A surface of helices, strands and loops that mixes oily side chains with charged ones poses a problem for a binder: it must displace water without leaving polar groups stranded. Here that surface belonged to a restriction endonuclease type IV Mrr domain-containing protein from a Thermoproteota archaeon. All structures and binding outcomes were computed, not measured.

Target sequence: MFCLSAELAEVLSSFQHVSWGESSTHFLLKILSLMKLWKSGFRCFSFERELMGLRPDILGMRRFNQVVEVAWVECGGMNKSWREVKAVGGKLAREVTRRAKLKCRVVYIWAVSSRVCAPEGIQVWFFPEHLLSLAASILSWV

Starting 65-residue minibinder: MVPLFIFEKKGKGRLVILMPAKDSDKMYIFVFDMDYNLVKRKVVKKPKTLKEKREAARKTIEEAD

Modelled complex:
Amino acid sequence: MFCLSAELAEVLSSFQHVSWGESSTHFLLKILSLMKLWKSGFRCFSFERELMGLRPDILGMRRFNQVVEVAWVECGGMNKSWREVKAVGGKLAREVTRRAKLKCRVVYIWAVSSRVCAPEGIQVWFFPEHLLSLAASILSWV
Amino acid sequence: MVPLFIFEKKGKGRLVILMPAKDSDKMYIFVFDMDYNLVKRKVVKKPKTLKEKREAARKTIEEAD
């Protein structure tokens, strides 16, 4: 689980959350993840779209040669298991293949600000320094 | 998720974050490049519609470029 420093948490709480029920840390991890997906070539995104009872924090899509790649990003602590995510992701991949007539694979990404032990097949994106830099940029008063 | 915009011009990506201030009619606009650098910061009067929010974001990027 991510633990934000008390100083950083205090400063972030001085701004309204951008969405209902979302912590400042979770929002910042989504921002950092989105930037990294964009740099990786993803240009098609959906946020918090419900898929069979689950809601990915970010879902990105790109075509890489004759393969459609779907990025399923979960930020910070999760209220769902990676087993559940993989089951829905597998169904999504089959539906994309059926519609697009292209192979589809899903990359499962856990974006975190503290070290975690991820199950096999889960890519971990660790953002401690970038999270602090992003927060500092928002906090720079002027 | 709200109010967050991505703009792309000539291969350059910009992420715009809109943060309404607490207990005021002001809104902060932060423009980042995709390398986590703050490119521009601006304070505007809080827009009332999504269209106005997107336009404020677009104008802020134009000012940064």
């Amino acid at each position: 689980m991510f633990c934000l420093s008390a100083e950083l948490a205090e400063v972030l709480s001085s701004f309204q959350h951008v969405s209902w029920g979302e912590s400042s840390t979770h929002f910042l991890l989504k921002i950092l993840s989105l930037m990294k997906l964009w740099k990786s070539g993803f240009r098609c995104f959906s946020f918090e779209r419900e898929l069979m009872g689950l809601r990915p924090d970010i879902l990105g899509m790109r075509r890489f040669n004759q393969v459609v790649e779907v990025a399923w990003v979960e930020c910070g602590g999760m209220n769902k298991s990676w087993r559940e995510v993989k089951a829905v992701g597998g169904k999504l991949a089959r539906e994309v293949t059926r519609r697009a007539k292209l192979k589809c694979r899903v990359v499962y990404i856990w974006a975190v600000s503290s070290r975690v032990c991820a199950p096999e097949g889960i890519q971990v994106w660790f953002f401690p320094e970038h999270l602090l830099s992003l927060a500092a940029s928002i906090l720079s008063w002027v | 998720m709200v109010p967050l915009f991505i703009f792309e011009k000539k291969g350059k990506g910009r992420l715009v974050i809109l943060m309404p201030a607490k207990d005021s009619d002001k809104m902060y606009i932060f423009v980042f490049d995709m390398d986590y650098n703050l490119v521009k910061r601006k304070v505007v009067k809080k827009p009332k519609t999504l269209k106005e929010k997107r336009e404020a974001a677009r104008k802020t990027i134009e000012e940064a470029d």

Each candidate was compared with its parent, the best design so far. Mutations were always in the binder, and three-letter names denote target residues unless assigned to the binder.

The first candidate changed leucine 4 to valine, isoleucine 6 to glycine and leucine 18 to phenylalanine. Residues 4 and 6, on the first strand, had touched Ile31 and Leu34 respectively; residue 18 had no steady partner. In this binder, the mutations sharply reduced predicted binding. No reliable complex emerged, perhaps because smaller side chains covered the target helix poorly and glycine loosened the strand.

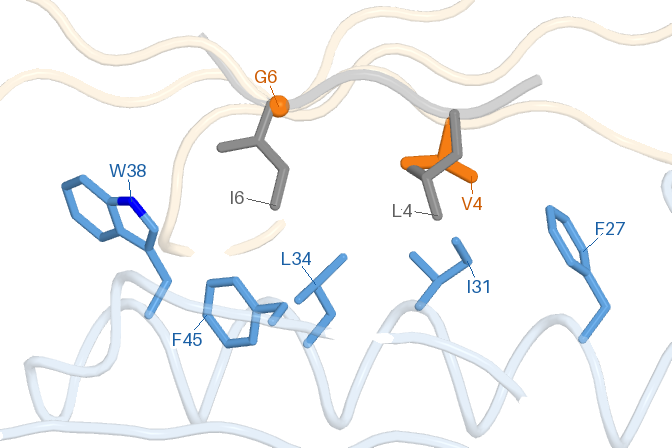
Leucine 4 to valine and isoleucine 6 to glycine near Ile31 and Leu34, with old side chains gray, new ones orange and target residues blue. Each close-up shows one of several predicted models, with close polar atoms joined by dashes; the discussion ignores those that don't recur across predictions.

Next came valine 2 to proline, phenylalanine 32 to histidine and tyrosine 36 to glycine. The valine had lacked steady contacts, the phenylalanine had covered Met35, Leu134, Ser137 and Ile138, and the tyrosine had met Leu32, Met35 and His130. With these mutations, binding would probably be compromised. In a shifted pose, proline reached Phe27 and histidine touched Leu134 and hydrogen-bonded to Ser137, but glycine only grazed Met35. Lost packing plausibly outweighed the gains.

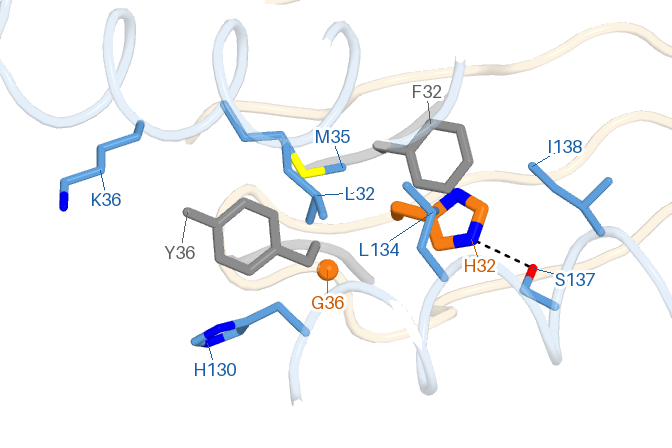
Phenylalanine 32 to histidine and tyrosine 36 to glycine near Met35, Leu134 and Ser137.

Phenylalanine 30 to tyrosine and methionine 34 to glutamine altered a strand contact with Ile138 and a loop contact with Met35, Trp38 and Lys39. The pair was likely a severe setback. The binder found no dependable placement, suggesting that at least one site resisted added polarity.

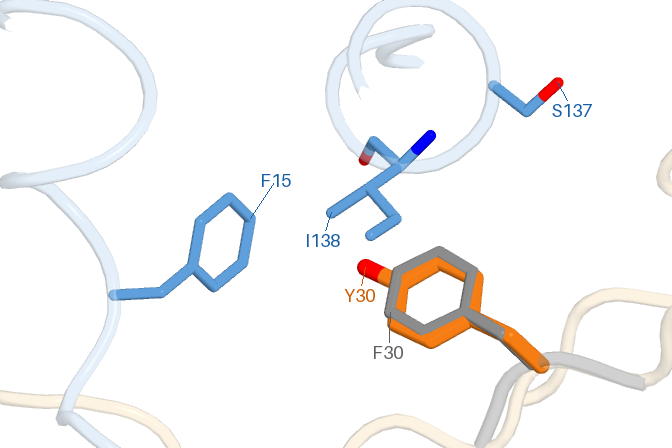
Phenylalanine 30 to tyrosine near Phe15 and Ile138.

Another candidate combined leucine 4 to methionine, leucine 15 to aspartate and methionine 34 to alanine, replacing residues that together covered Ile31, Met35, Trp38 and Lys39. When these entered the parent, predicted binding was greatly weakened. No convincing pose remained; placing aspartate's charge against Ile31 and Met35 was one plausible cause.

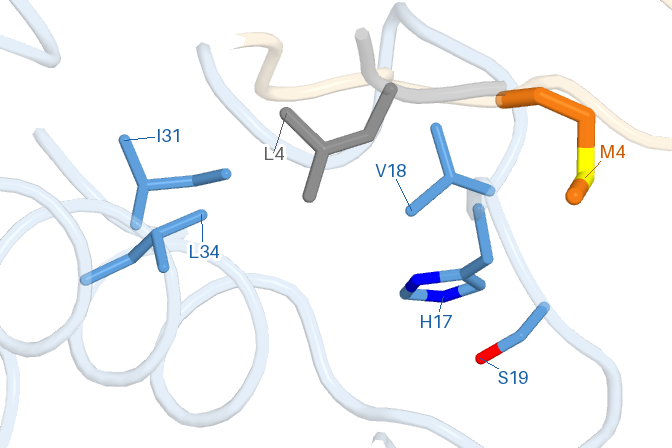
Leucine 4 to methionine near Ile31 and Leu34.

Valine 2 to proline, alanine 21 to isoleucine and tyrosine 36 to glutamate all fell in loops, where only the tyrosine had steady partners: Leu32, Met35 and His130. These mutations boosted predicted binding, and the candidate became the parent. As the pose shifted, proline met Trp20 and Phe27, while isoleucine made no steady contact. Glutamate kept the tyrosine's partners and added a hydrogen bond to His130, its methylenes presumably supplying packing and its carboxylate an acceptor.

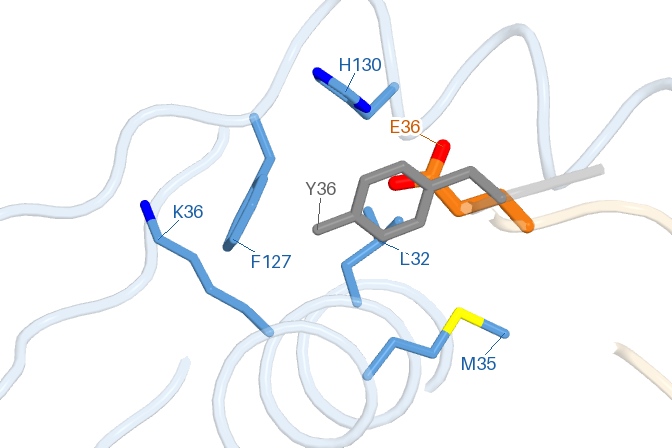
Tyrosine 36 to glutamate near Leu32, Met35 and His130.

Proline 2 to valine was then paired with methionine 19 to glutamine. The proline had touched Trp20 and Phe27, and the second-strand methionine Trp20 and Ile138. With this pair, binding would probably suffer. Valine kept both partners, but glutamine lost Ile138, perhaps because an amide suited that hydrocarbon poorly. The His130 hydrogen bond and a Lys30 contact also disappeared.

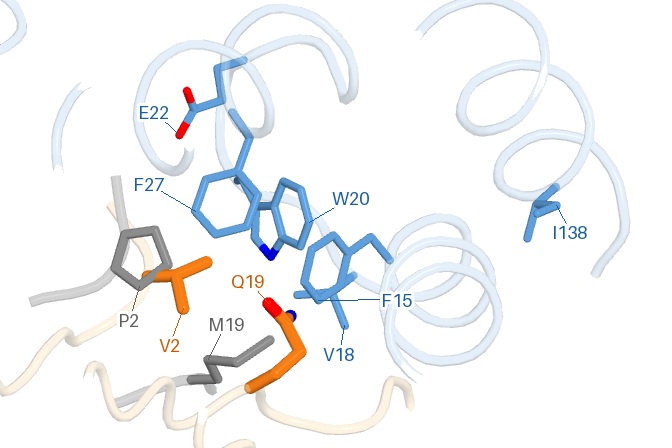
Methionine 19 to glutamine and proline 2 to valine near Trp20, Phe27 and Ile138.

Leucine 4 to alanine, glutamate 36 to methionine and arginine 41 to alanine replaced partners of Phe47, His130 and Trp141, respectively. The combination was likely a major setback. It gave no trustworthy pose, possibly because two truncations removed packing while methionine could not reproduce glutamate's hydrogen bond.

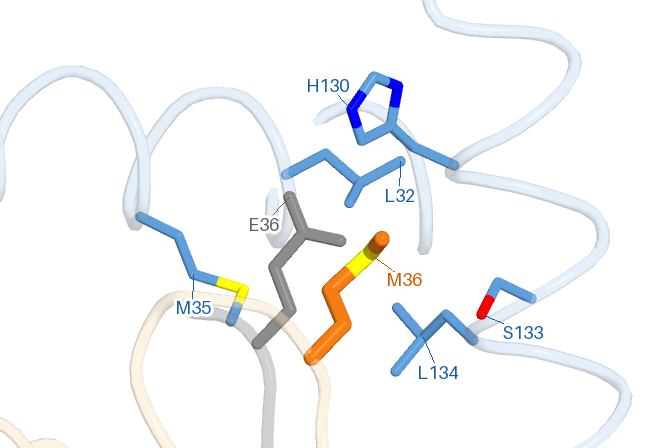
Glutamate 36 to methionine near Leu32, Met35 and His130.

Leucine 4 to isoleucine accompanied methionine 34 to glutamine. The leucine had rested on Phe47, the methionine on Met35, Trp38 and Lys39. When both were introduced, modelled binding weakened. The binder moved, trading several contacts elsewhere; isoleucine met Leu34, and glutamine retained only Trp38. Methionine's flexible thioether seemed the better match for this patch.

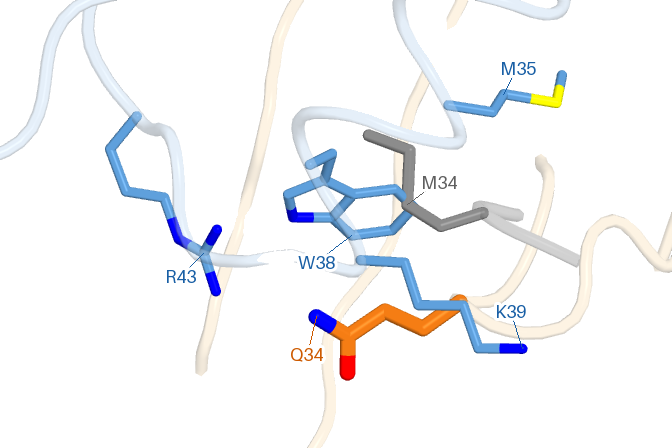
Methionine 34 to glutamine near Met35, Trp38 and Lys39.

The next candidate carried leucine 15 to phenylalanine, isoleucine 21 to alanine and arginine 41 to proline. The leucine had touched Ile31, Leu34 and Met35, the arginine Trp141, and the isoleucine nothing steadily. Together the mutations greatly reduced predicted binding. Phenylalanine met Met35 and Trp38, alanine brushed Ser14 through Gln16, and proline retained Trp141. The larger ring may have fitted poorly, or proline may have disturbed the fourth strand.

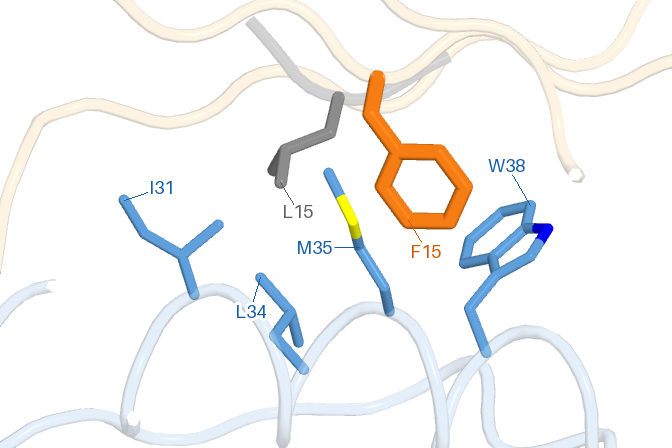
Leucine 15 to phenylalanine near Ile31, Met35 and Trp38.

Leucine 4 to phenylalanine, glutamate 8 to alanine and isoleucine 21 to phenylalanine followed. The leucine had touched Phe47, while the glutamate had lain against Trp38 and formed a salt bridge with Arg43. If these were made, binding would probably be badly compromised. Without a credible pose, crowding could not be distinguished from lost contacts.

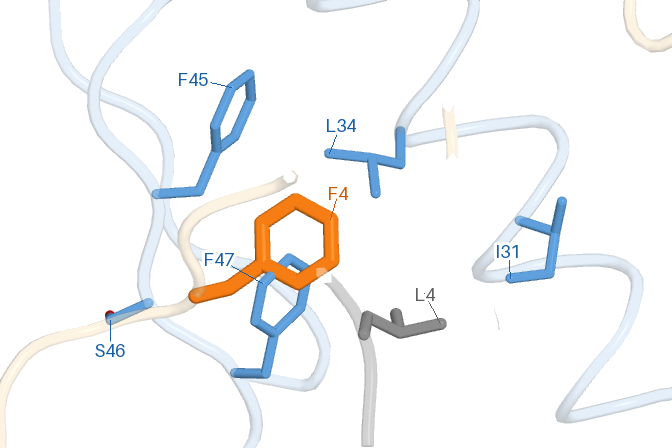
Leucine 4 to phenylalanine near Leu34 and Phe47.

Leucine 15 to tyrosine, glutamate 36 to leucine and leucine 38 to alanine altered the packing around Ile31, the His130 hydrogen bond and a glancing contact with Ser137. The set was likely a large step backward. No settled complex formed, consistent with excess bulk at binder position 15 or the missing hydrogen bond.

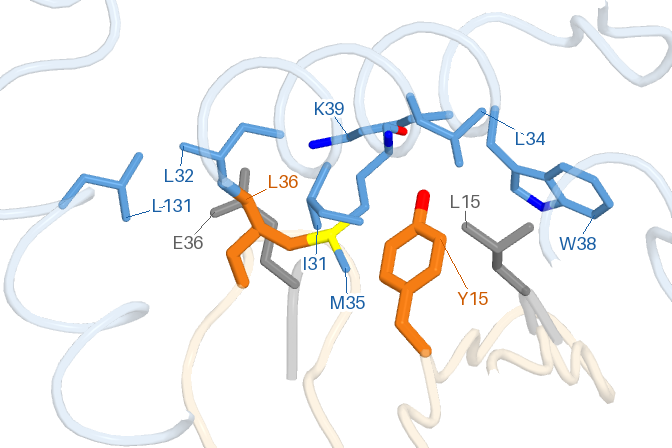
Glutamate 36 to leucine and leucine 15 to tyrosine near Ile31, Leu32 and Met35.

Methionine 1 to glutamine, aspartate 35 to tyrosine and leucine 38 to phenylalanine changed three loop residues. The methionine had touched Phe27, Lys30 and Phe47, the aspartate had paired with Lys39, and the leucine had skimmed Ser137. Once these were introduced, predicted binding fell steeply. The binder's placement became uncertain, and losing the Lys39 salt bridge may have contributed.

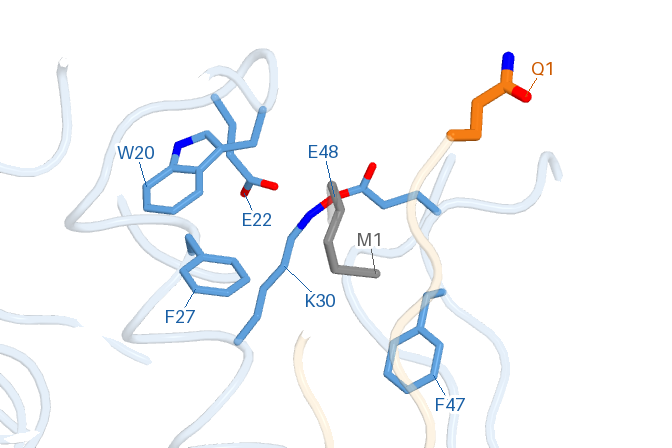
Methionine 1 to glutamine near Phe27, Lys30 and Phe47.

Glycine 11 to lysine, lysine 22 to glutamate and tyrosine 28 to methionine replaced residues that lightly touched Trp38, His17 and Val18, and Trp141 and Val142, respectively. These mutations sharply reduced expected binding, leaving no reliable pose. Such faint contacts did not explain the loss.

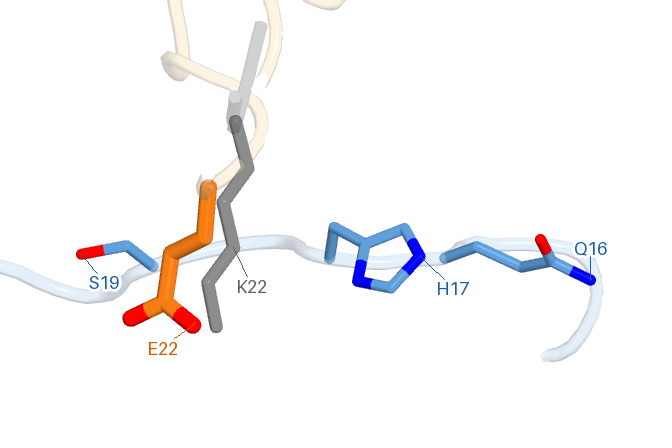
Lysine 22 to glutamate near Gln16, His17 and Ser19.

Methionine 1 to arginine and leucine 38 to phenylalanine altered the packing against Phe27, Lys30 and Phe47 and the light touch on Ser137. With both present, binding would probably be impaired. In the shifted complex, arginine met Trp20 and phenylalanine Trp141, while binder Leu4 gained Phe27 and binder Met34 lost Lys39. These exchanges offered no clear cause.

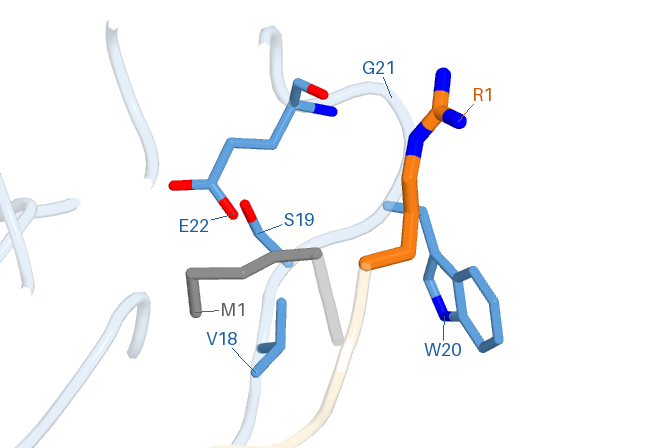
Methionine 1 to arginine near Trp20 and Glu22.

Another candidate combined methionine 1 to glutamine, proline 3 to glutamate and isoleucine 6 to proline. The methionine had covered Phe27, Lys30 and Phe47, the isoleucine Leu34 and Phe45, and the proline nothing steadily. This was likely an improvement, and it became the parent. Glutamine brushed Ser19 through Gly21, glutamate grazed Phe27, and the new proline lay against Leu34, Trp38 and Phe47. Its compact ring may have suited the shifted pose, although no mutation was tested alone.

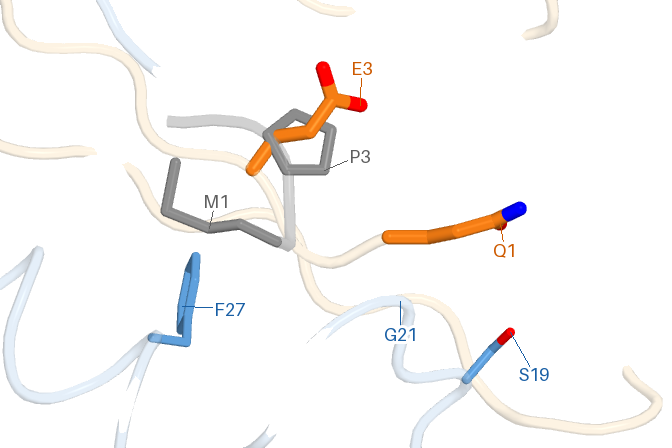
Methionine 1 to glutamine and proline 3 to glutamate near Ser19, Gly21 and Phe27.

Leucine 15 to alanine came with valine 39 to leucine. Residue 15 had contacted Ile31, Leu34 and Met35; residue 39, on the fourth strand, had no steady partner. When these entered the parent, predicted binding improved, and both were carried forward. Alanine only grazed Leu34 and Met35, residue 39 still lacked a partner, and the Arg43 salt bridge vanished. The contacts did not explain the gain, though a smaller side chain might have let the sheet settle better.

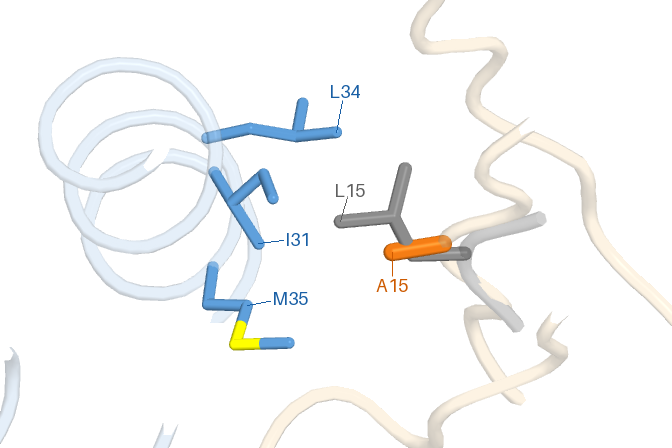
Leucine 15 to alanine near Ile31, Leu34 and Met35.

Phenylalanine 30 to asparagine and aspartate 33 to glutamate changed a ring resting on Ile138 and a loop residue skimming Met35. The pair greatly reduced predicted binding. No dependable complex remained, plausibly because a small amide could not replace the nonpolar ring.

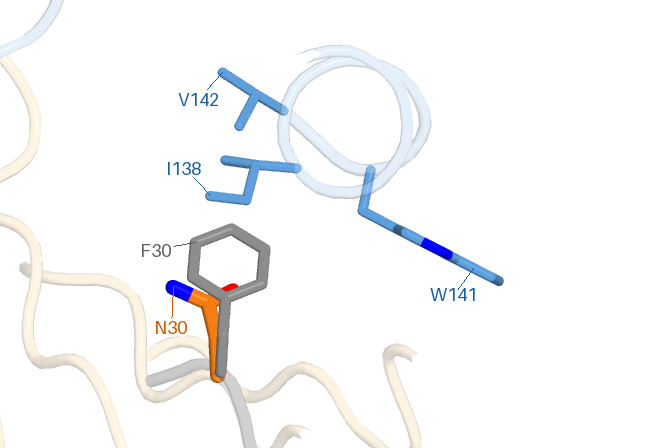
Phenylalanine 30 to asparagine near Ile138, Trp141 and Val142.

The best design was therefore the candidate that added leucine 15 to alanine and valine 39 to leucine, having inherited binder Gln1, Pro2, Glu3, Pro6, Ile21 and Glu36. It was predicted to bind far better than the starting design, through a confidently modelled interface.

Final sequence: QPELFPFEKKGKGRAVILMPIKDSDKMYIFVFDMDENLLKRKVVKKPKTLKEKREAARKTIEEAD

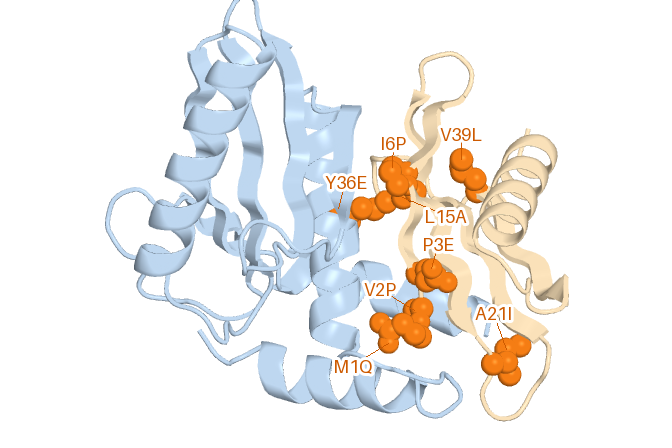
The final complex, with the target pale blue, the binder pale orange and side chains that differ from the start as orange spheres.

The predictions favored a nonpolar sheet face edged with polar contacts. Binder Pro2, Leu4, Pro6 and Ile17 supplied compact hydrocarbon for the patch around Phe27, Ile31, Leu34 and Phe47. Binder Met19, Phe30 and Phe32 gathered larger hydrophobic groups around Ile138, and binder Met34 covered Met35 and Trp38. At the edges, binder Asp35 and Glu36 offered carboxylates to Lys39 and His130, binder Gln1 and the backbone of binder Lys22 hydrogen-bonded to the loop from His17 to Glu22, and binder Leu38 and Arg41 lay against Trp141.

Because mutations came in groups, individual preferences remained inferences. The predictions favored a small residue at binder position 15 and argued against aromatic or acidic groups there, against added polarity at positions 19, 30, 32 and 34, and against removing the carboxylates at positions 35 and 36.